Side-chain preferences of an antibody Fv modelled against an XRE family regulator

An aspartate set beside a patch of phenylalanine, isoleucine and leucine side chains is the most distinctive residue of this site on the XRE family transcriptional regulator from Sphingomonadales. The binder is an antibody Fv. None of its variants has been made or assayed, so all structures and binding effects described here are predictions.

Target sequence: MSGSRTITRDDDRLDNVHPGSILREDFLIGGEIPVEEVVEGAGIASERIEAILAEQAPVDANIDLRLARYFGISEGFFLGLQIDFDLEEERRAHGDELARIVTRAA

Starting Fv: VH: QVQLVESGGVVVQPGGSLRLSCAASGFTFSRYAMHWVRQAPGKGLEWVSLIFPKGVLKHYSDSVKGRFTISRDNSKNSLYLQMNSLRTEDTALYYCAKNPHPFGDDDYFDAWGQGTLVTVSS VL: QSVLTQPPSASGTPGQRVTISCSGSSANIGRYYVNWYQHLPGTAPKLLIYSNNNRPSGVPDRFSGSKSGTSASLAISGLQSEDEADYYCAALDGYISWVFGGGTKLTVL

Folding the sequences together gives this model.
């Protein structure tokens, strides 16, 4: 994915998009799909999926591939959201440190 | 029958701002991801932006990110594109488009509007 | 410099078979389905082929699609005068972004 999200200010941190929020709001709630169907259908342990929906655990490659198969969406969708979330969290937390790193000369 | 009707395209100066609207009917708007796609004169189609049904997830092409903002009002069945810092290369016919299914078929657009023309010229 | 490369034009006579190529990369066509749109000037674009080779309702079976590696092809058999249009391939490029080909203007002679 070449496109990144619009740059957000620190006071907009609540707008960082965890993949769990998209899974919860747009897939489960919006699709009227009970979490139990995802546990059984995608073979994801209940405690794992609930932690993701609560935005307290990351999506990894295994979860992404299972969700992709179950929902019929492109592989890497949720993992891509996770990567973008992690990068933005890191920029918010350590942006000053990162800005001091000097690019290696070719 | 699905209908998408864009409006708001006018002539504006470089550096100006403009807001486009798209009125949707014939489907449950709030359940579908929506897109803007544009076509510059004499050129091909270019994807511009995406917004998910709840309006939380938004994404932009590199050519517009930081200048354009997509939004939606599900109570009014309306999609919007706020365009700031307009450039001459933003001159195009702007279409709104929808995905064919809430999930599972999220990589193509099954319905398009007729477009609204934005001309950015001095 | 579109991300997906199509020939800028193609032509044929009524009844012929014409193919339109679409070349991409591992970031798009190599990983994701290819879709095709027909665009008649002055009208909204129309979905012609989705998921490499499926036709939506109302699209004649003389339109077909295929994909191999990082390339895709649209074939139109039994060419008719109303097939004169612009044709675009499209795909995801990354997990949440879309790219189109530069378009092919098909002329029916």
């Amino acid at each position: 994915m070449s496109g990144s999200r619009t740059i957000t200010r620190d006071d907009d941190r609540l707008d960082n998009v965890h993949p769990g929020s998209i899974l919860r709001e747009d897939f489960l709630i919006g699709g009227e799909i009970p979490v139990e169907e995802v546990v059984e259908g995608a073979g994801i342990a209940s405690e794992r999926i609930e932690a993701i929906l609560a935005e307290q655990a990351p999506v990894d490659a295994n979860i992404d591939l299972r969700l992709a198969r179950y929902f019929g969406i492109s592989e890497g969708f949720f993992l891509g959201l996770q990567i973008d979330f992690d990068l933005e969290e890191e920029r918010r937390a350590h942006g000053d440190e990162l800005a001091r790193i000097v690019t290696r000369a070719a | 029958q699905v209908q998408l009707v864009e409006s708001g395209g006018v002539v504006v100066q470089p550096g100006g701002s403009l807001r486009l609207s798209c009125a949707a009917s014939g489907f449950t708007f709030s359940r579908y991801a929506m897109h803007w796609v544009r076509q510059a004169p004499g050129k091909g189609l270019e994807w511009v932006s995406l917004i998910f049904p709840k309006g939380v997830l938004k994404h932009y092409s590199d050519s517009v990110k930081g200048r354009f903002t997509i939004s939606r009002d599900n109570s009014k069945n309306s999609l919007y594109l706020q365009m700031n810092s307009l450039r001459t290369e933003d001159t195009a016919l702007y279409y709104c488009a929808k995905n064919p299914h809430p999930f599972g078929d999220d990589d193509y657009f099954d319905a398009w509007g007729q477009g609204t023309l934005v001309t950015v010229s001095s | 410099q579109s991300v997906l490369t199509q020939p800028p034009s193609a032509s044929g006579t009524p009844g012929q078979r014409v193919t339109i190529s679409c070349s991409g990369s591992s970031a798009n066509i190599g990983r994701y389905y290819v879709n095709w749109y027909q665009h008649l000037p002055g009208t909204a674009p129309k979905l012609l082929i989705y998921s490499n080779n499926n036709r939506p309702s109302g699209v004649p079976d003389r339109f077909s699609g295929s994909k191999s590696g990082t390339s895709a092809s649209l074939a139109i058999s039994g060419l008719q005068s109303e097939d004169e249009a612009d044709y675009y391939c499209a795909a995801l490029d990354g997990y949440i972004s879309w790219v189109f080909g530069g378009g092919t203007k098909l002329t029916v002679l």

Binder residues carry the prefix H: (heavy chain) or L: (light chain), and residues without a prefix belong to the target. Numbering is sequential along each chain. Each step is compared with the parent sequence, meaning the best design so far.

At the start, CDR-H2 lies against Asp26 and the hydrophobic Val17, Ile22, Phe77 and Leu81. CDR-H3 reaches Phe27, CDR-L1 meets Ser74, and CDR-L3 rests along the helix from Phe77 to Asp84.

Step 1 combines H:F52K and L:Y95T. H:Phe52, in CDR-H2, contacts Ile22, Asp26 and Phe77. L:Tyr95, in CDR-L3, lies against Phe77, Gly80, Leu81 and Asp84, with hydrogen bonds to Asp84 and the Gly80 backbone. The variant ranks far lower and has no reliable placement on the target. Lost aromatic packing around Phe77 is a likely cause, although the two swaps cannot be separated.

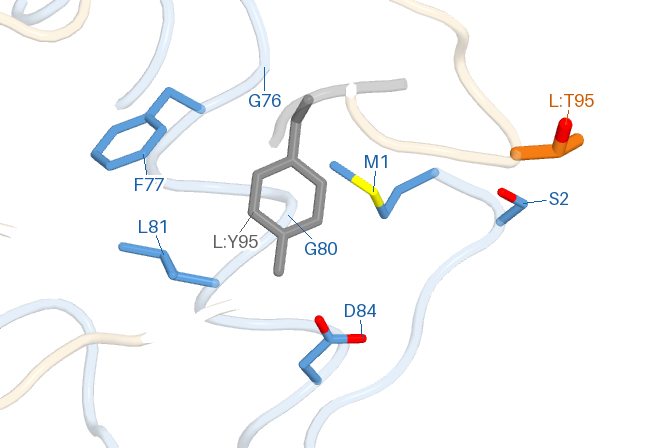
L:Y95T overlaid on the parent pose near Phe77, Gly80, Leu81 and Asp84, with the old side chain gray, the new one orange and target residues blue. Here and below, any dashes link polar atoms that lie close in one sampled model; the text follows the consensus of the predictions, so the two can differ.

Step 2 makes L:Y95S alone, replacing the ring that runs along the Phe77 to Asp84 helix. Predicted affinity falls steeply, and no dependable pose emerges. Serine keeps a hydroxyl but is probably too short to cover the helix or reach the same hydrogen-bond partners.

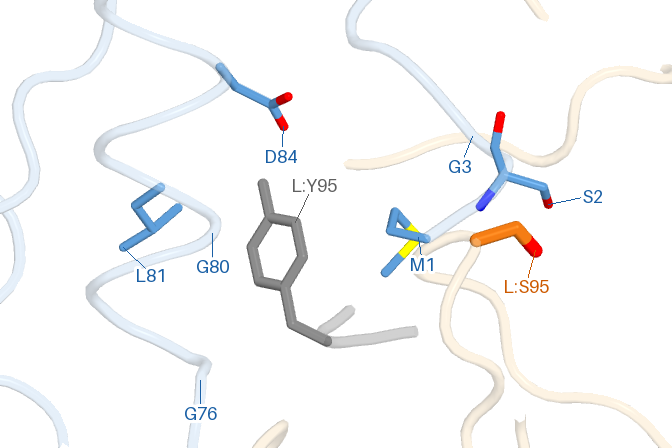
L:Y95S overlaid on the parent pose, with Gly80, Leu81 and Asp84.

Step 3 pairs H:F52H with L:Y95I, changing both aromatic neighbors of Phe77. The pair is computed to be strongly unfavorable, and the binding geometry becomes uncertain. Histidine is more polar than phenylalanine, and isoleucine lacks tyrosine's flat ring and hydroxyl, so either could contribute.

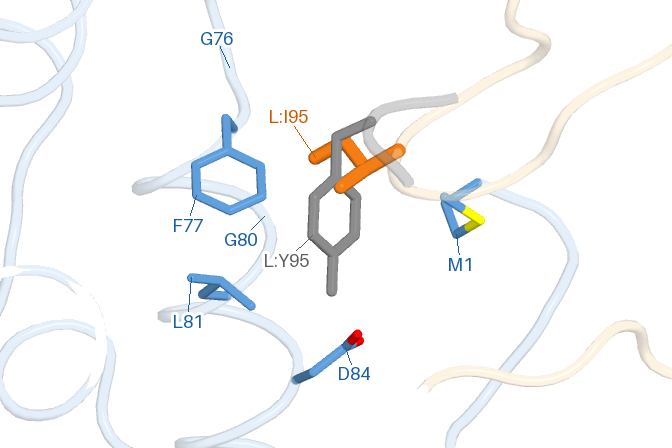
L:Y95I overlaid on the parent pose, with Phe77, Leu81 and Asp84.

Step 4 introduces H:F103E in CDR-H3, where the phenylalanine rests against Phe27. This variant underperforms by a wide margin in silico and cannot be placed with confidence. Glutamate likely gives up ring-to-ring packing while bringing negative charge near Asp26.

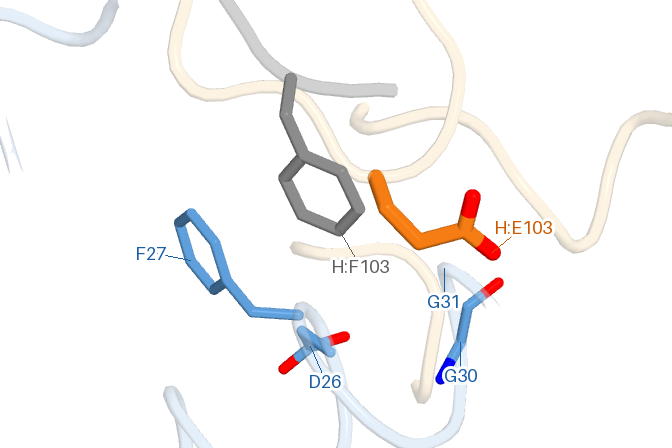
H:F103E overlaid on the parent pose, with Asp26, Phe27, Gly30 and Gly31.

Step 5 joins H:F52H to L:L92A. H:Phe52 sits among Ile22, Asp26 and Phe77, whereas L:Leu92 in CDR-L3 only grazes Ser74. The modelled interface deteriorates severely, leaving no trustworthy pose. The histidine, shared with step 3, is a plausible cause, but the leucine may also support its own loop.

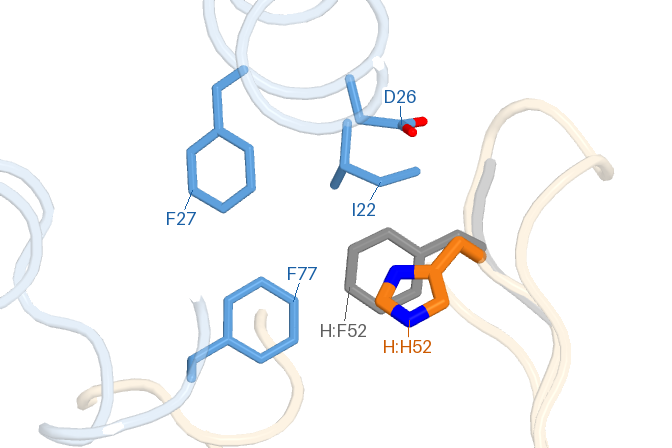
H:F52H overlaid on the parent pose, with Ile22, Asp26, Phe27 and Phe77.

Step 6 combines H:H59W, at a CDR-H2 position with no stable target contact, and L:Y95S, at the tyrosine bonded to Gly80 and Asp84. The design ranks much lower, and its pose is unresolved. The serine swap alone causes a large drop in step 2, so the result shows only that tryptophan does not rescue it.

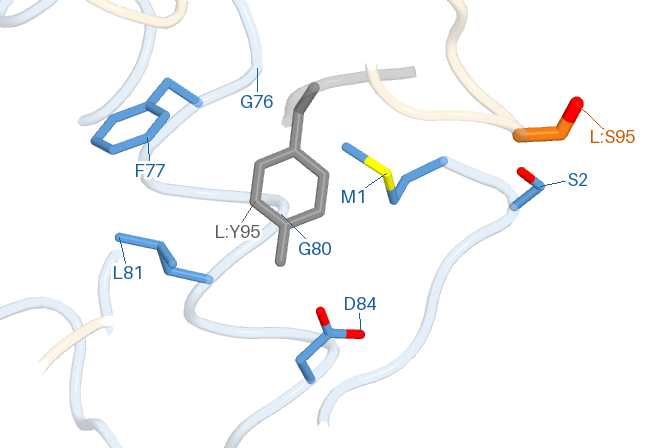
L:Y95S overlaid on the parent pose, with Gly76, Phe77, Gly80 and Asp84.

Step 7 makes H:K54G and L:W98Y. H:Lys54 in CDR-H2 leans on Glu25 and Asp26 and bonds to Asp26 through its backbone, while L:Trp98 in CDR-L3 has no persistent target contact. The variant outperforms the parent sequence in silico, and both swaps are carried forward.

In a shifted pose, H:Gly54 loses the lysine's packing but keeps the backbone bond, and the H:Gly55 backbone now bonds to Asp26 too. H:Phe52 exchanges Ile22 for Phe27, and H:Val56 exchanges Val17 for Ser21. Glycine may let the loop curl more closely around the aspartate, although an indirect effect of L:Tyr98 cannot be excluded.

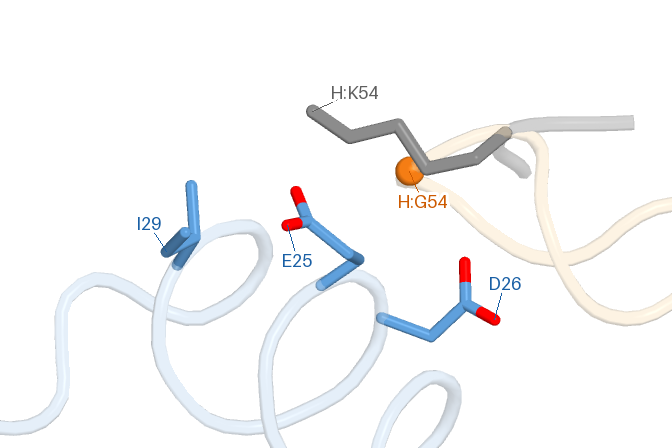
H:K54G with Glu25, Asp26 and Ile29.

Step 8 pairs H:S30D with H:L57N. H:Ser30 in CDR-H1 brushes Gly30, while H:Leu57 in CDR-H2 nestles against Ile22, Phe77 and Leu81 and bonds to Asp26 through its backbone. Predicted affinity falls sharply, with no well-defined pose. A polar amide probably suits the hydrophobic patch poorly, and extra negative charge near this acidic site may also cost something.

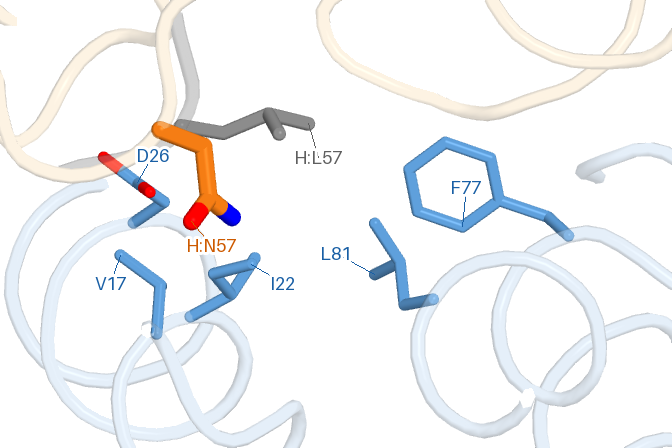
H:L57N overlaid on the parent pose, with Ile22, Asp26, Phe77 and Leu81.

Step 9 combines H:P53N and H:F103V. The CDR-H2 proline lightly touches Asp26, and the phenylalanine now contacts Phe27, Gly31 and Phe71. Together the swaps are computed to be highly unfavorable, and the new contacts cannot be assigned reliably. Valine may be too short to span those target rings, and removing proline may loosen CDR-H2.

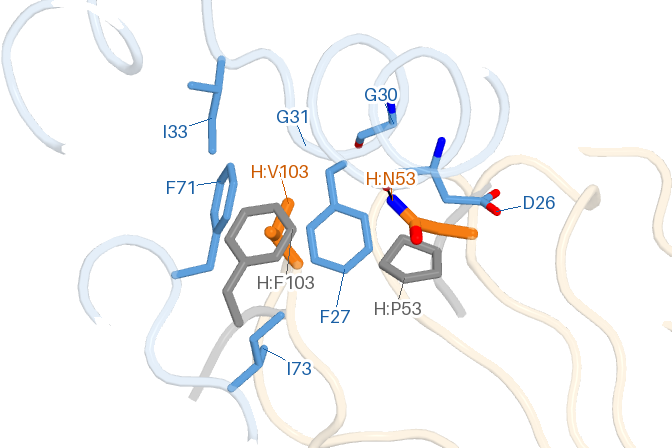
H:F103V and H:P53N with Asp26, Phe27, Gly31 and Phe71.

Step 10 tests H:F52Y, adding a hydroxyl to the ring that meets Asp26, Phe27 and Phe77. The variant ranks lower. The pose shifts, and the tyrosine keeps Asp26 and Phe27 but loses Phe77. H:Leu57 also leaves Leu81, H:Val56 leaves Ser21, and H:Asp105 loses its backbone bond to Gly72. New contacts of H:Arg31 with Glu32 and L:Tyr95 with Ser74 apparently do not compensate, suggesting that the hydroxyl is hard to accommodate.

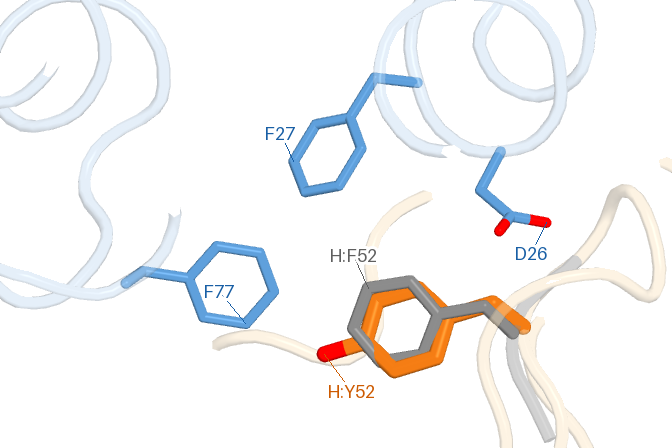
H:F52Y with Asp26, Phe27 and Phe77.

Step 11 makes H:G55L at a CDR-H2 glycine whose backbone bonds to Asp26. The modelled interface deteriorates markedly. Leucine only skims Asp26 in a displaced pose, and H:Val56 loses both its Ser21 contact and its own backbone bond to Asp26. This turn likely depends on glycine's small size or conformational freedom.

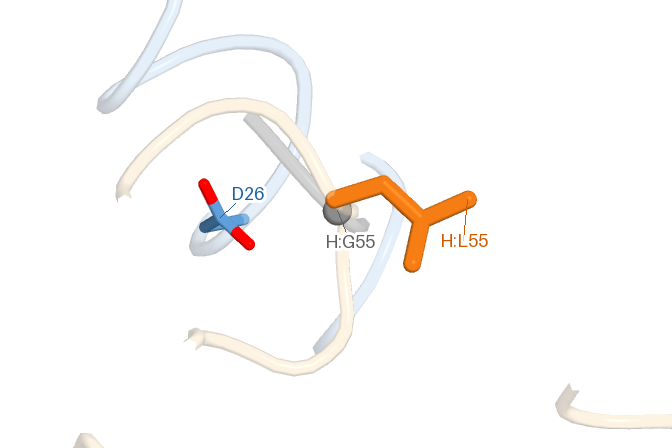
H:G55L with Asp26.

Step 12 introduces H:G54D at the adjacent glycine, also a backbone partner of Asp26. The design underperforms heavily in silico and yields no credible pose. Since the starting lysine is compatible with a defined interface, repulsion from Glu25 and Asp26 is a reasonable explanation, perhaps compounded by reduced flexibility.

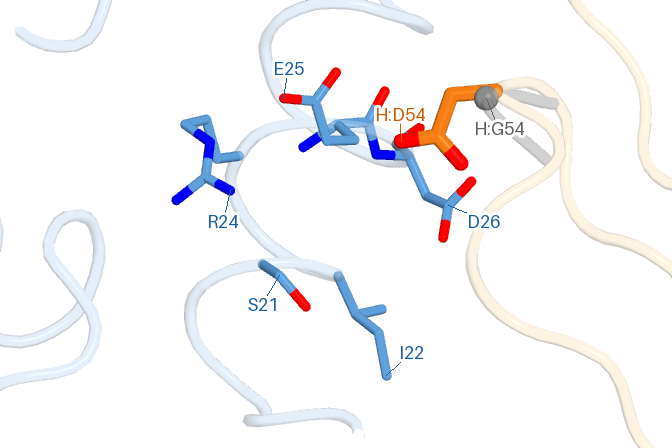
H:G54D overlaid on the parent pose, with Arg24, Glu25 and Asp26.

Step 13 couples H:P53Y, at the proline bordering Asp26, with L:Y95F, which removes the hydroxyl from the tyrosine bonded to Gly80 and Asp84. The result ranks far below the parent sequence. As the pose moves, H:Tyr53 meets Gly30, and L:Phe95 lies on Gly76 and Phe77 without the former hydrogen bonds. H:Phe103 gains Ile73, Phe77 and a backbone bond to Ser74, but H:Phe52 loses Phe77, H:Val56 loses Ser21 and H:Leu57 loses Leu81. The hydroxyl may hold CDR-L3 in register, though the bulky H:Tyr53 could equally drive the movement.

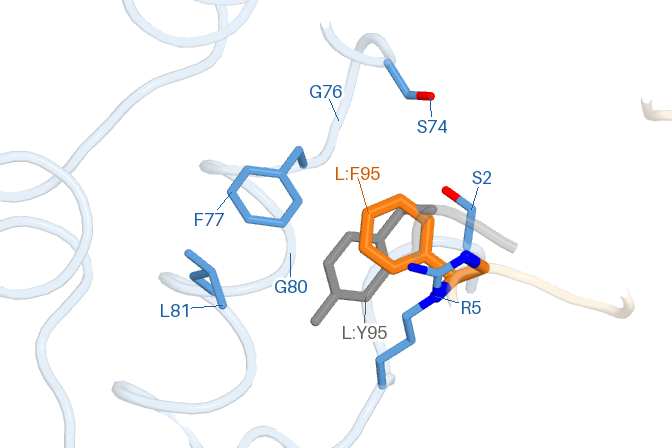
L:Y95F with Gly76, Phe77, Gly80 and Leu81.

Step 14 makes H:D105G in CDR-H3, where the aspartate's backbone bonds to that of Gly72. Predicted affinity rises, and this variant becomes the parent sequence. The glycine makes only glancing contact with Gly72, Ile73 and Ser74, and H:Val56 loses Ser21, so the contacts do not explain the gain. Removing a negative charge or relaxing the loop might be responsible.

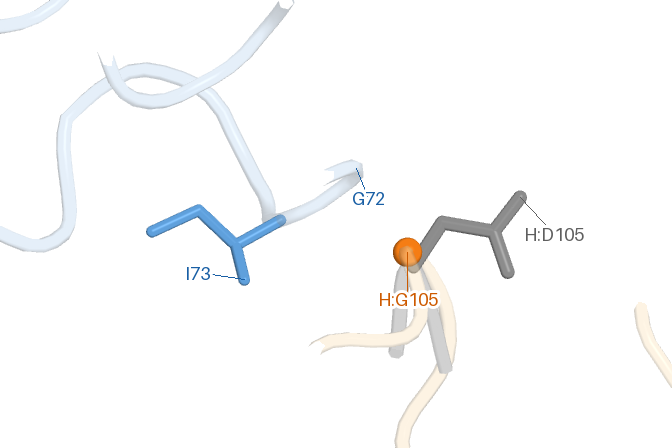
H:D105G with Gly72 and Ile73.

Step 15 applies H:F52Y to the new parent sequence, in which the phenylalanine still touches Asp26, Phe27 and Phe77. The swap is computed to be strongly unfavorable. This time the shifted pose preserves the Phe77 contact at the expense of Phe27, and L:Tyr95 no longer packs against Leu81 or Asp84. With step 10, this suggests that tyrosine here cannot readily bridge both target rings.

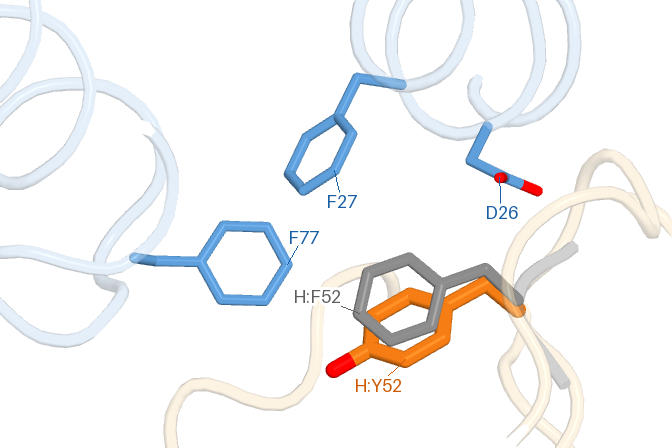
H:F52Y beside Asp26, Phe27 and Phe77.

Step 16 tests H:L57T at the leucine that covers Ile22, Phe77 and Leu81 and offers its backbone to Asp26. The variant underperforms in silico. It adopts a different pose, with threonine touching Glu25 and hydrogen-bonding to that residue's backbone. The shorter, more polar side chain probably cannot hold the hydrophobic patch, a reading that also fits the asparagine of step 8.

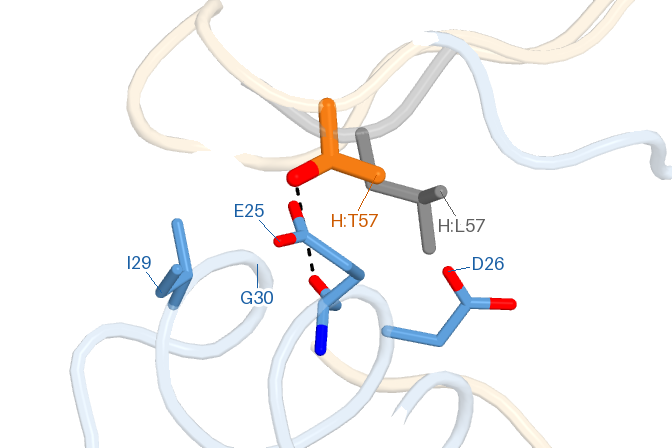
H:L57T with the parent binder overlaid on the variant's pose, near Glu25, Asp26, Ile29 and Gly30.

The best design overall comes from step 14 and carries H:K54G, H:D105G and L:W98Y. It ranks higher than the starting Fv, and its interface is predicted with confidence.

Final Fv: VH: QVQLVESGGVVVQPGGSLRLSCAASGFTFSRYAMHWVRQAPGKGLEWVSLIFPGGVLKHYSDSVKGRFTISRDNSKNSLYLQMNSLRTEDTALYYCAKNPHPFGGDDYFDAWGQGTLVTVSS VL: QSVLTQPPSASGTPGQRVTISCSGSSANIGRYYVNWYQHLPGTAPKLLIYSNNNRPSGVPDRFSGSKSGTSASLAISGLQSEDEADYYCAALDGYISYVFGGGTKLTVL

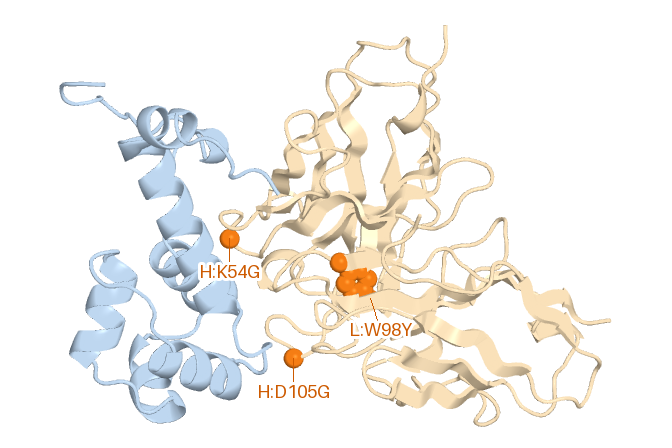
The whole final complex, with the target pale blue, the binder pale orange and side chains that differ from the start as orange spheres.

Against this target, the predictions favor a CDR-H2 turn that surrounds Asp26 with backbone hydrogen bonds from H:Gly54 through H:Leu57. Glycine is preferred over aspartate at H:54 and over leucine at H:55, although the gain on replacing H:Lys54 is not separated from L:W98Y. Glycine is also preferred over aspartate at H:105, for reasons that remain uncertain.

Around that turn, the models favor large hydrophobic side chains: H:Phe52 between Phe27 and Phe77, H:Leu57 on Ile22, Phe77 and Leu81, and H:Phe103 against Phe27, Gly31, Ile33 and Phe71. L:Tyr95 supplies both a ring for the helix surface and hydrogen bonds to Gly80 and Asp84. The final model also has an H:Arg31 salt bridge with Glu32, H:Val56 on Ile22 and Glu25, and L:Tyr32 on Ser74, none of them probed by a swap. The predictions argue against acidic side chains near Asp26 and Phe27, bulk at H:55, a hydroxyl on the H:52 ring, and small polar replacements at H:57 or L:95.